# A minibinder against ribosomal silencing factor RsfS

The target is ribosomal silencing factor RsfS from Bacteroidales.

Target sequence: MTEEIKTLVNKVVETIQDKKGRGITVIDLSDIDGCITKAFVVCEGGSPSQVEAISDNIEEKMRVDLKEKPIKTAGLENCVWVAMDYVDIMVHIFVPETREHYDLEHLWSDAPSEVIPDVD

Starting binder sequence: GETFAEKILEAISELLEAGPESPDEFDDAIRDVIGDVDEDFSDDVPDAIADYVFSKIYKSLKKRFKKAQQ

Predicted complex (target, then binder):
Amino acid sequence: MTEEIKTLVNKVVETIQDKKGRGITVIDLSDIDGCITKAFVVCEGGSPSQVEAISDNIEEKMRVDLKEKPIKTAGLENCVWVAMDYVDIMVHIFVPETREHYDLEHLWSDAPSEVIPDVD
Amino acid sequence: GETFAEKILEAISELLEAGPESPDEFDDAIRDVIGDVDEDFSDDVPDAIADYVFSKIYKSLKKRFKKAQQ
């Protein structure tokens, strides 16, 4: 993972933690041939309201601190699964039931990953 | 029950075991597998997620498992 990608990932992780997002998992896709992005950041909020708050905070902090805007944000209609595409990284924010149902991380179990401990 | 990811990986494993005859046949089969699994799960997901995110997942899986075919 390049320093540029680490900067994006670290900002997103910090921003998720600010809103008490949980289960943060970073998947390093940089060595996977043909992947459309370099990293996934996956996390959960306890409710659709918290998922929305996490996504709003990510949008704000990425824009203000790094001047980064997503090319697409999907799922804001009901906030059970929000995806934010920053080209070099993609962020996935789930409610717990939806995260368990899709188990999206499992699709890339052959890639290096890191679980970030929850913060209080 | 099986998760979305488990169904996808199981179906891809079966496809690779069957041995598609050409790169085009492999591409079509992967698209069909993902479409079939997506159909099973699509009622729980907004259209915007299905149209965008699954398209990205499909492209990534197609490229990863094309290498495994070699």

The structures here are computed rather than measured, so every effect on binding is a prediction.

## The binder's loop and first helix

The first trial substitutes P46Y in the loop before the binder's third helix. The variant's predicted interaction loses strength against the parent sequence, meaning the best design so far, here the starting binder. P46 rests against target N78, whereas the tyrosine variant cannot be placed reliably on the target. The loop may need proline's rigidity, or it may lack room for an aromatic ring.

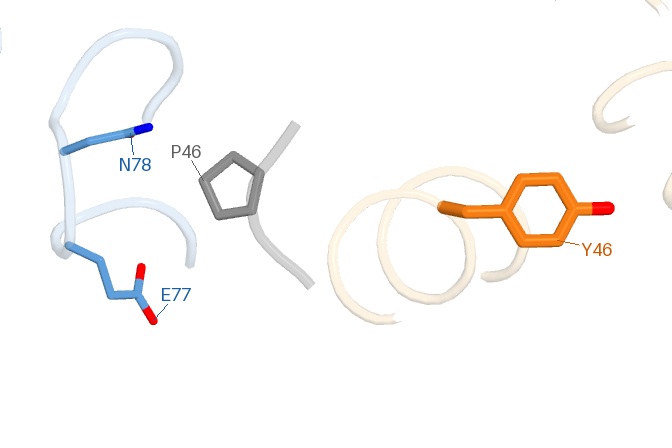
P46Y near target E77 and N78, with the variant laid onto the earlier pose, the old side chain gray, the new one orange and target residues blue. Throughout, dashed lines are the polar contacts of just the one model drawn; the discussion ignores those that don't recur across predictions.

The next trial makes L9Y in the first helix. Modeled binding strength seems lower than for the parent sequence. L9 lies against H106 and L107 of a target helix, and with tyrosine the model settles on no dependable arrangement. A longer side chain with a polar tip plausibly fits this patch less well than leucine.

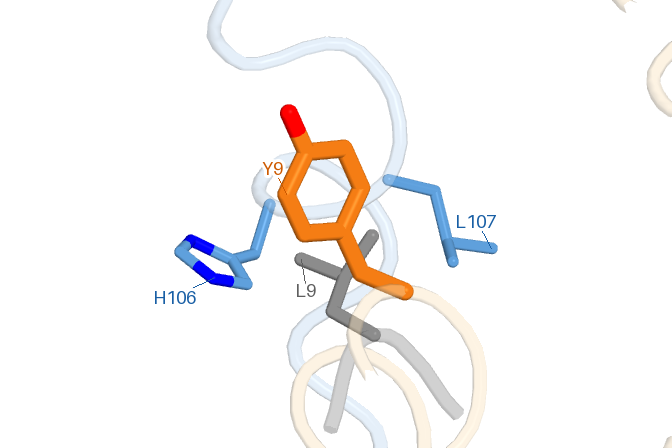
L9Y beside target H106 and L107.

## The third helix and the amino terminus

Following S60T, in the third helix, the binder is expected to bind as tightly as the parent sequence. Serine's hydrogen bond to target W108 gives way to packing against C35 and W108. Binder D44 gains a backbone hydrogen bond to target N78 and binder V53 reaches target H92, while binder K56 leaves target I36. These exchanges appear to balance, and the substitution is not kept.

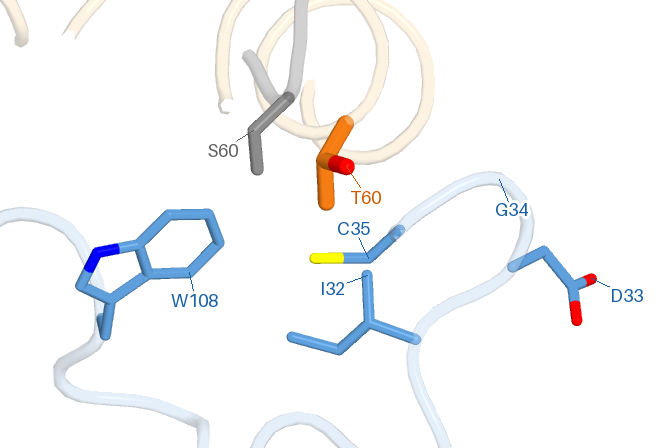
S60T with target G34, C35 and W108.

Against the target, the E6M form is predicted to perform on a par with the parent sequence. E6, in the first helix, sits near the like charge of target D103. Methionine removes that pairing but only grazes target H106. Any repulsion is probably mild, and glutamate stays.

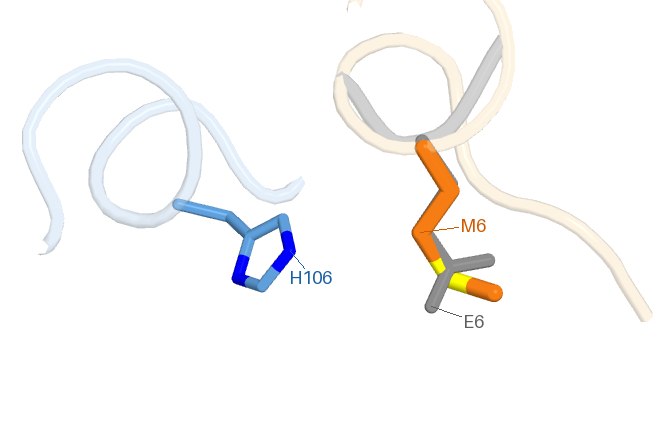
E6M near target H106.

With Y52R, in the third helix, the computed interaction loses strength relative to the parent sequence. Y52 lies against target K72 and D85 and forms a hydrogen bond with D85. Arginine could in principle pair with that aspartate, but the variant has no trustworthy pose. Losing the flat ring and bringing a positive charge near K72 may both be costly.

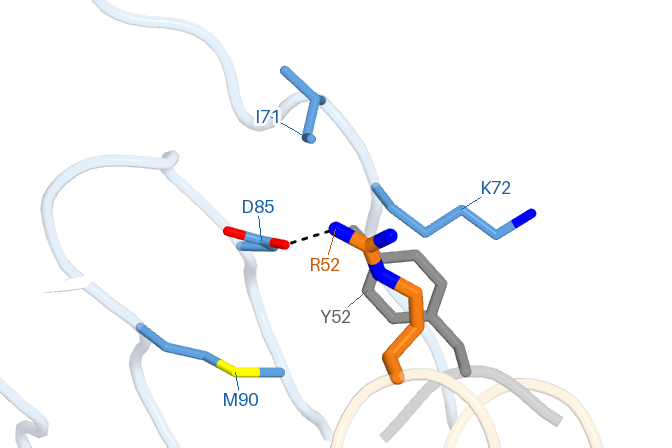
Y52R with target I71, K72, D85 and M90.

Predicted binding for T3Y, just before the first helix, seems weaker than for the parent sequence. T3 nestles against target H101 and D103, while the tyrosine variant's placement is uncertain. A large ring here might disturb the backbone hydrogen bonds that neighboring binder residues F4 and A5 make with the target.

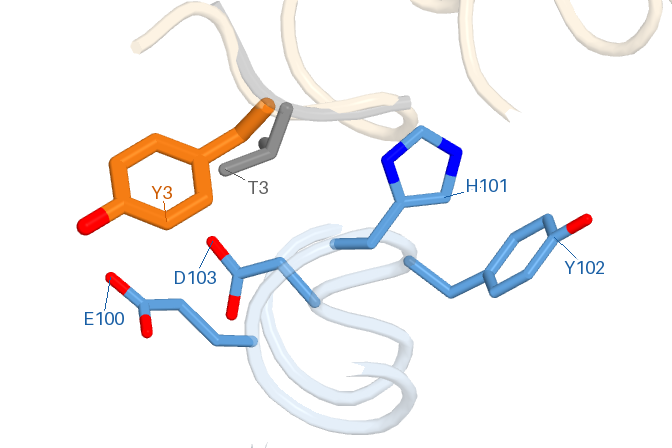
T3Y beside target E100, H101, Y102 and D103.

Following I49L, early in the third helix, the binder should hold the target about as tightly as the parent sequence, according to the model. Isoleucine touches target A74, G75 and W81, and leucine retains A74 and W81. This nonpolar surface seems to accept either branching pattern, and I49 remains.

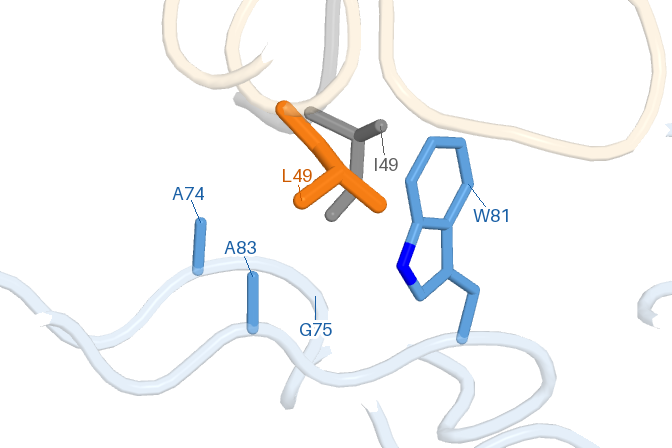
I49L against target A74, G75, W81 and A83.

The neighboring A48G form also performs level with the parent sequence in the prediction. Alanine only brushes target A74 and E77, and glycine makes no lasting contact. Small shifts elsewhere go both ways: binder P46 gains target E77, for example, while binder F54 loses target W81. The methyl group apparently contributes little in this pose, and the parent sequence is unchanged.

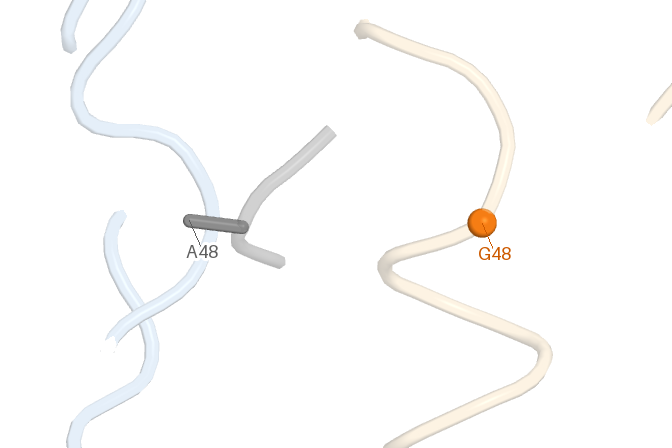
A48G, with the old binder laid onto the new pose and no target residue close enough to be drawn.

## The second helix and the target's H101–L107 stretch

The next trial makes S42R in the second helix. The modeled interaction gains greatly in strength over the parent sequence. Neither serine nor arginine touches the target consistently, although binder A48 now meets target A74 and binder I57 meets target L104. The contacts do not explain so large a change. Arginine might steady the helix or offset some negative charge between two acidic proteins, but both ideas are conjecture. S42R joins the parent sequence.

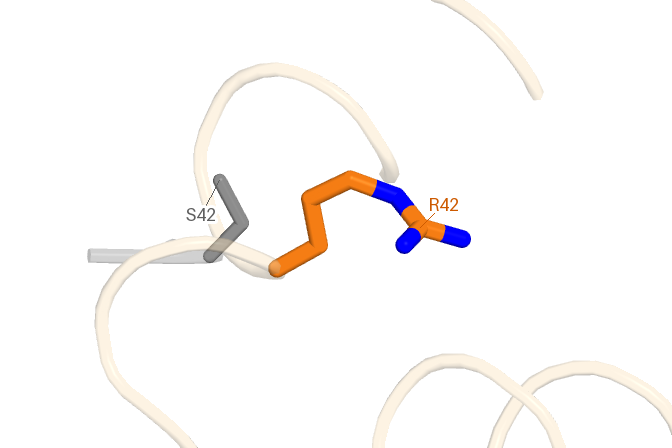
S42R, with no target residue close enough to be drawn.

Computed binding strength for F4M, at the start of the first helix, seems far lower than for the new parent sequence. Methionine preserves both the backbone hydrogen bond to target H101 and the contact with Y102. Farther away, binder I49 gains target A83, but binder A48 loses target A74 and binder I57 loses target W108. The rigid phenyl ring may brace the binder against Y102 in a way that a flexible chain cannot, a difference that the unchanged local contacts would conceal.

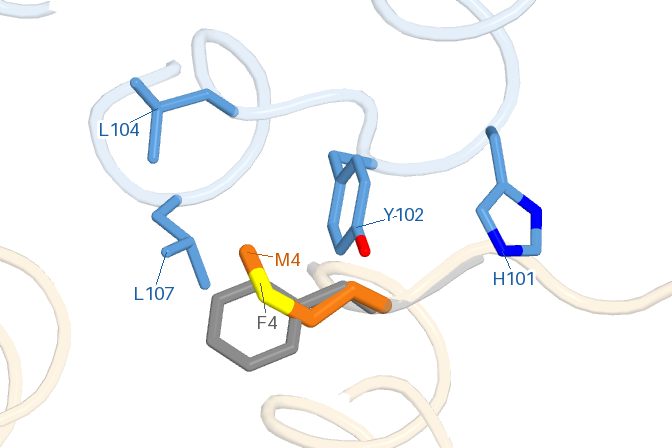
F4M with target H101, Y102, L104 and L107.

## The two ends of the third helix

Following K67Q, near the carboxyl end of the third helix, the binder is predicted to bind less tightly than the parent sequence. Lysine lies against target D33 and forms a salt bridge with it, while neutral glutamine hardly reaches that residue. Binder T3 also loses target H101, and binder I57 loses target L104. The cost could come from the missing charge pair, from this wider loosening, or from both.

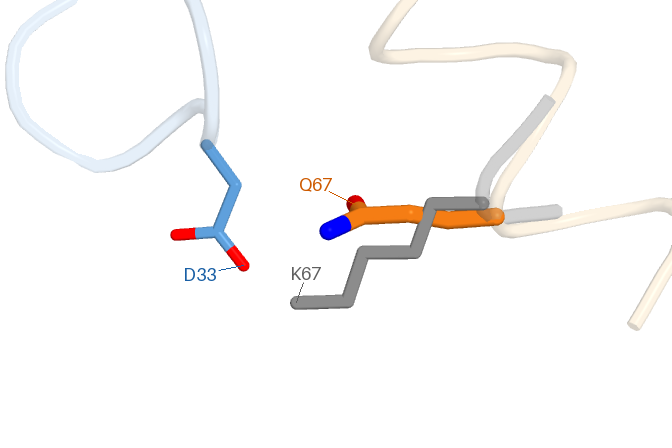
K67Q near target D33.

At the other end of that helix, the A48D form is expected to perform better against the target than the parent sequence. Aspartate keeps alanine's contact with target A74 and adds a hydrogen bond to the backbone of G75. A short carboxylate is well suited to an exposed backbone NH, and acidic residues are also comfortable near the start of a helix. Since glycine made little difference earlier, the gain likely comes from what aspartate adds. A48D is carried forward alongside S42R.

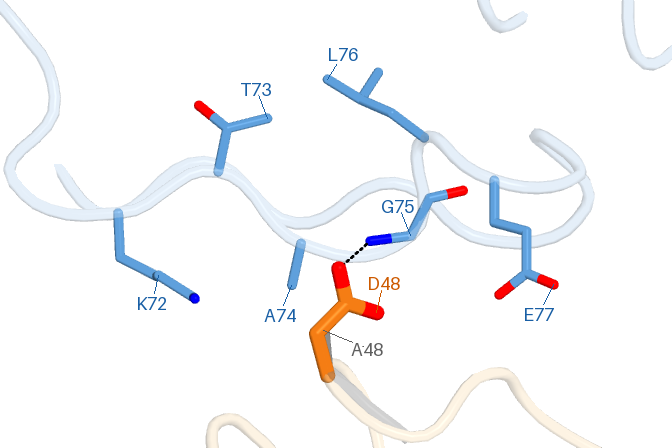
A48D beside the target stretch from K72 to E77, including A74 and G75.

## Alanines of the first and second helices

The predicted interaction of A5V, in the first helix, loses strength against the updated parent sequence. A5 fits against target D103, H106 and L107 while its backbone forms a hydrogen bond with that of Y102. Valine adds contact with target L104 but forfeits the hydrogen bond, and binder I8 and L9 lose L107 and H106, respectively. The branched side chain seems to wedge the helix away from the target.

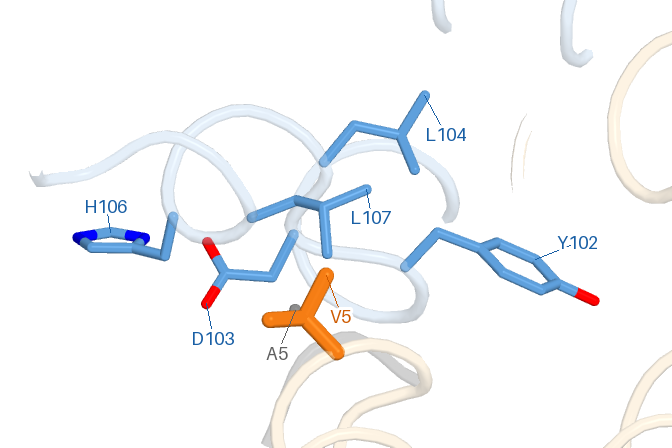
A5V among target Y102, D103, L104, H106 and L107.

Modeled binding strength for A29G, in the second helix, seems level with the parent sequence. Neither residue has a stable contact with the target. Glycine generally favors helices less than alanine does, but no penalty is apparent here, and A29 is retained.

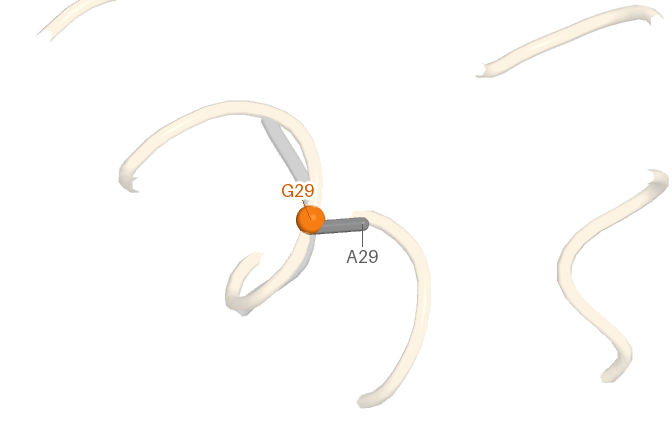
A29G, with no target residue near enough to be shown.

## Along the target's loops and Y102

K67Q returns, this time in a binder carrying D48, and the variant is expected to bind as tightly as the parent sequence. The salt bridge to target D33 disappears again, but glutamine stays against D33 and the earlier losses elsewhere do not recur. The charge pair therefore looks dispensable when the rest of the interface holds. K67 stays in place.

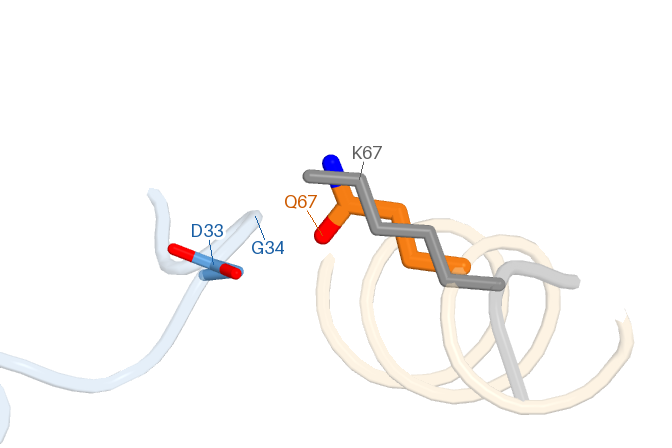
K67Q with target D33 and G34.

Against the target, the S60L form performs on a par with the parent sequence in the model. Serine, which by now forms its hydrogen bond with the backbone of target G34, yields to a leucine lying against C35, F40 and W108. Binder V53, L61 and K63 gain contacts, while K56 and K67 lose packing against target I36 and D33. As with threonine, nonpolar contact seems only to compensate for what is given up, and serine is kept.

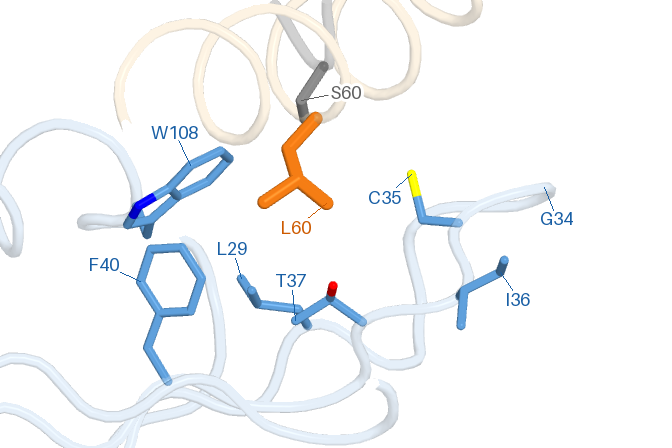
S60L with target G34, C35, F40 and W108.

With F41A, in the second helix, the computed interaction is weaker than that of the parent sequence. The backbone hydrogen bond to target Y102 survives, but the ring's packing against H101 and Y102 is gone, as is the hydrogen bond from binder D44 to target H101. Phenylalanine probably both covers these target rings and helps position its polar neighbor.

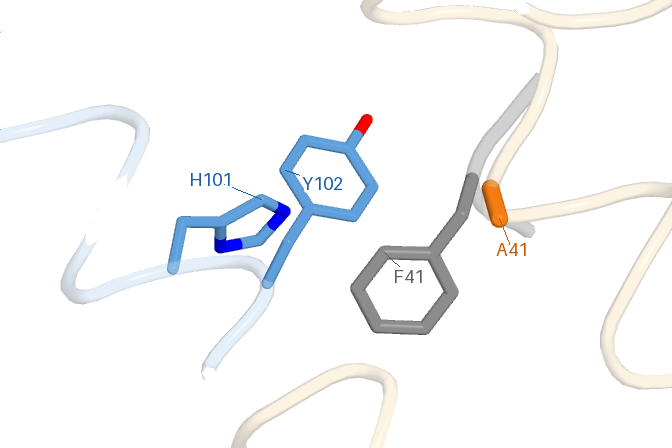
F41A beside target H101 and Y102.

Predicted binding strength for K63R, in the third helix, seems level with the parent sequence. Both side chains rest against target G34, and neither forms a salt bridge with the target. Either long, basic residue appears to serve, so the substitution is not adopted.

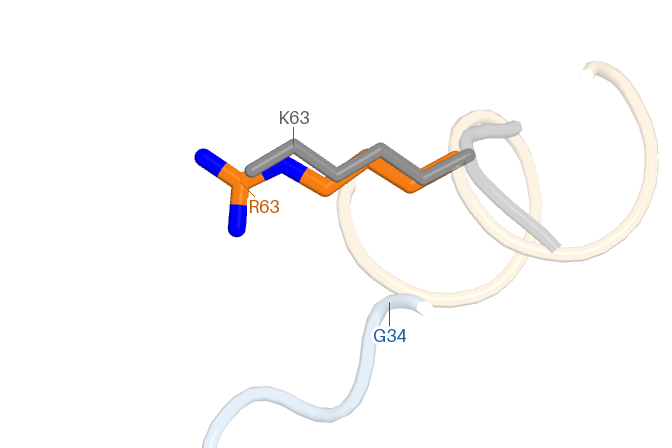
K63R near target G34.

## The assembled interface

The best design overall carries S42R and A48D. It is predicted to bind far better than the starting binder, and its interface is modeled with confidence.

Final binder sequence: GETFAEKILEAISELLEAGPESPDEFDDAIRDVIGDVDEDFRDDVPDDIADYVFSKIYKSLKKRFKKAQQ

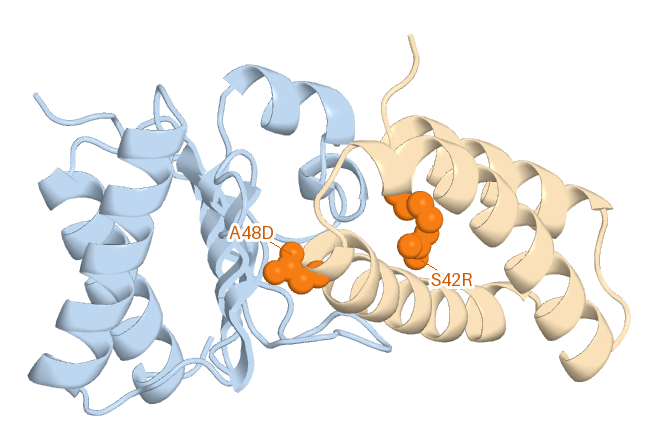
The whole final complex, with the target pale blue, the binder pale orange and the side chains that differ from the start as orange spheres.

Along the target's H101–L107 stretch, the predictions favor a close fit of shapes. The binder's phenylalanines at 4 and 41 lie against Y102, and a small alanine at 5 lets the backbones form a hydrogen bond. Threonine at 3 and leucine at 9 are preferred to tyrosine.

Across the target's strands, the predictions favor a branched nonpolar residue at binder position 49 against W81, tyrosine at 52 against K72 and D85, and aspartate at 48 for the G75 backbone, with proline at 46 in the preceding loop. Arginine at 42 is strongly favored despite making no steady contact. Binder V53, F54 and I57 add nonpolar packing, and K56 and R64 pair with target D85 and D110, though none of these is tested by substitution.

Binder positions 6, 29, 60 and 63 tolerate the replacements tried, while the value of lysine at 67 depends on context. The predictions argue against adding bulk at 3, 5, 9 or 46, and against giving up the aromatic rings at 4, 41 or 52.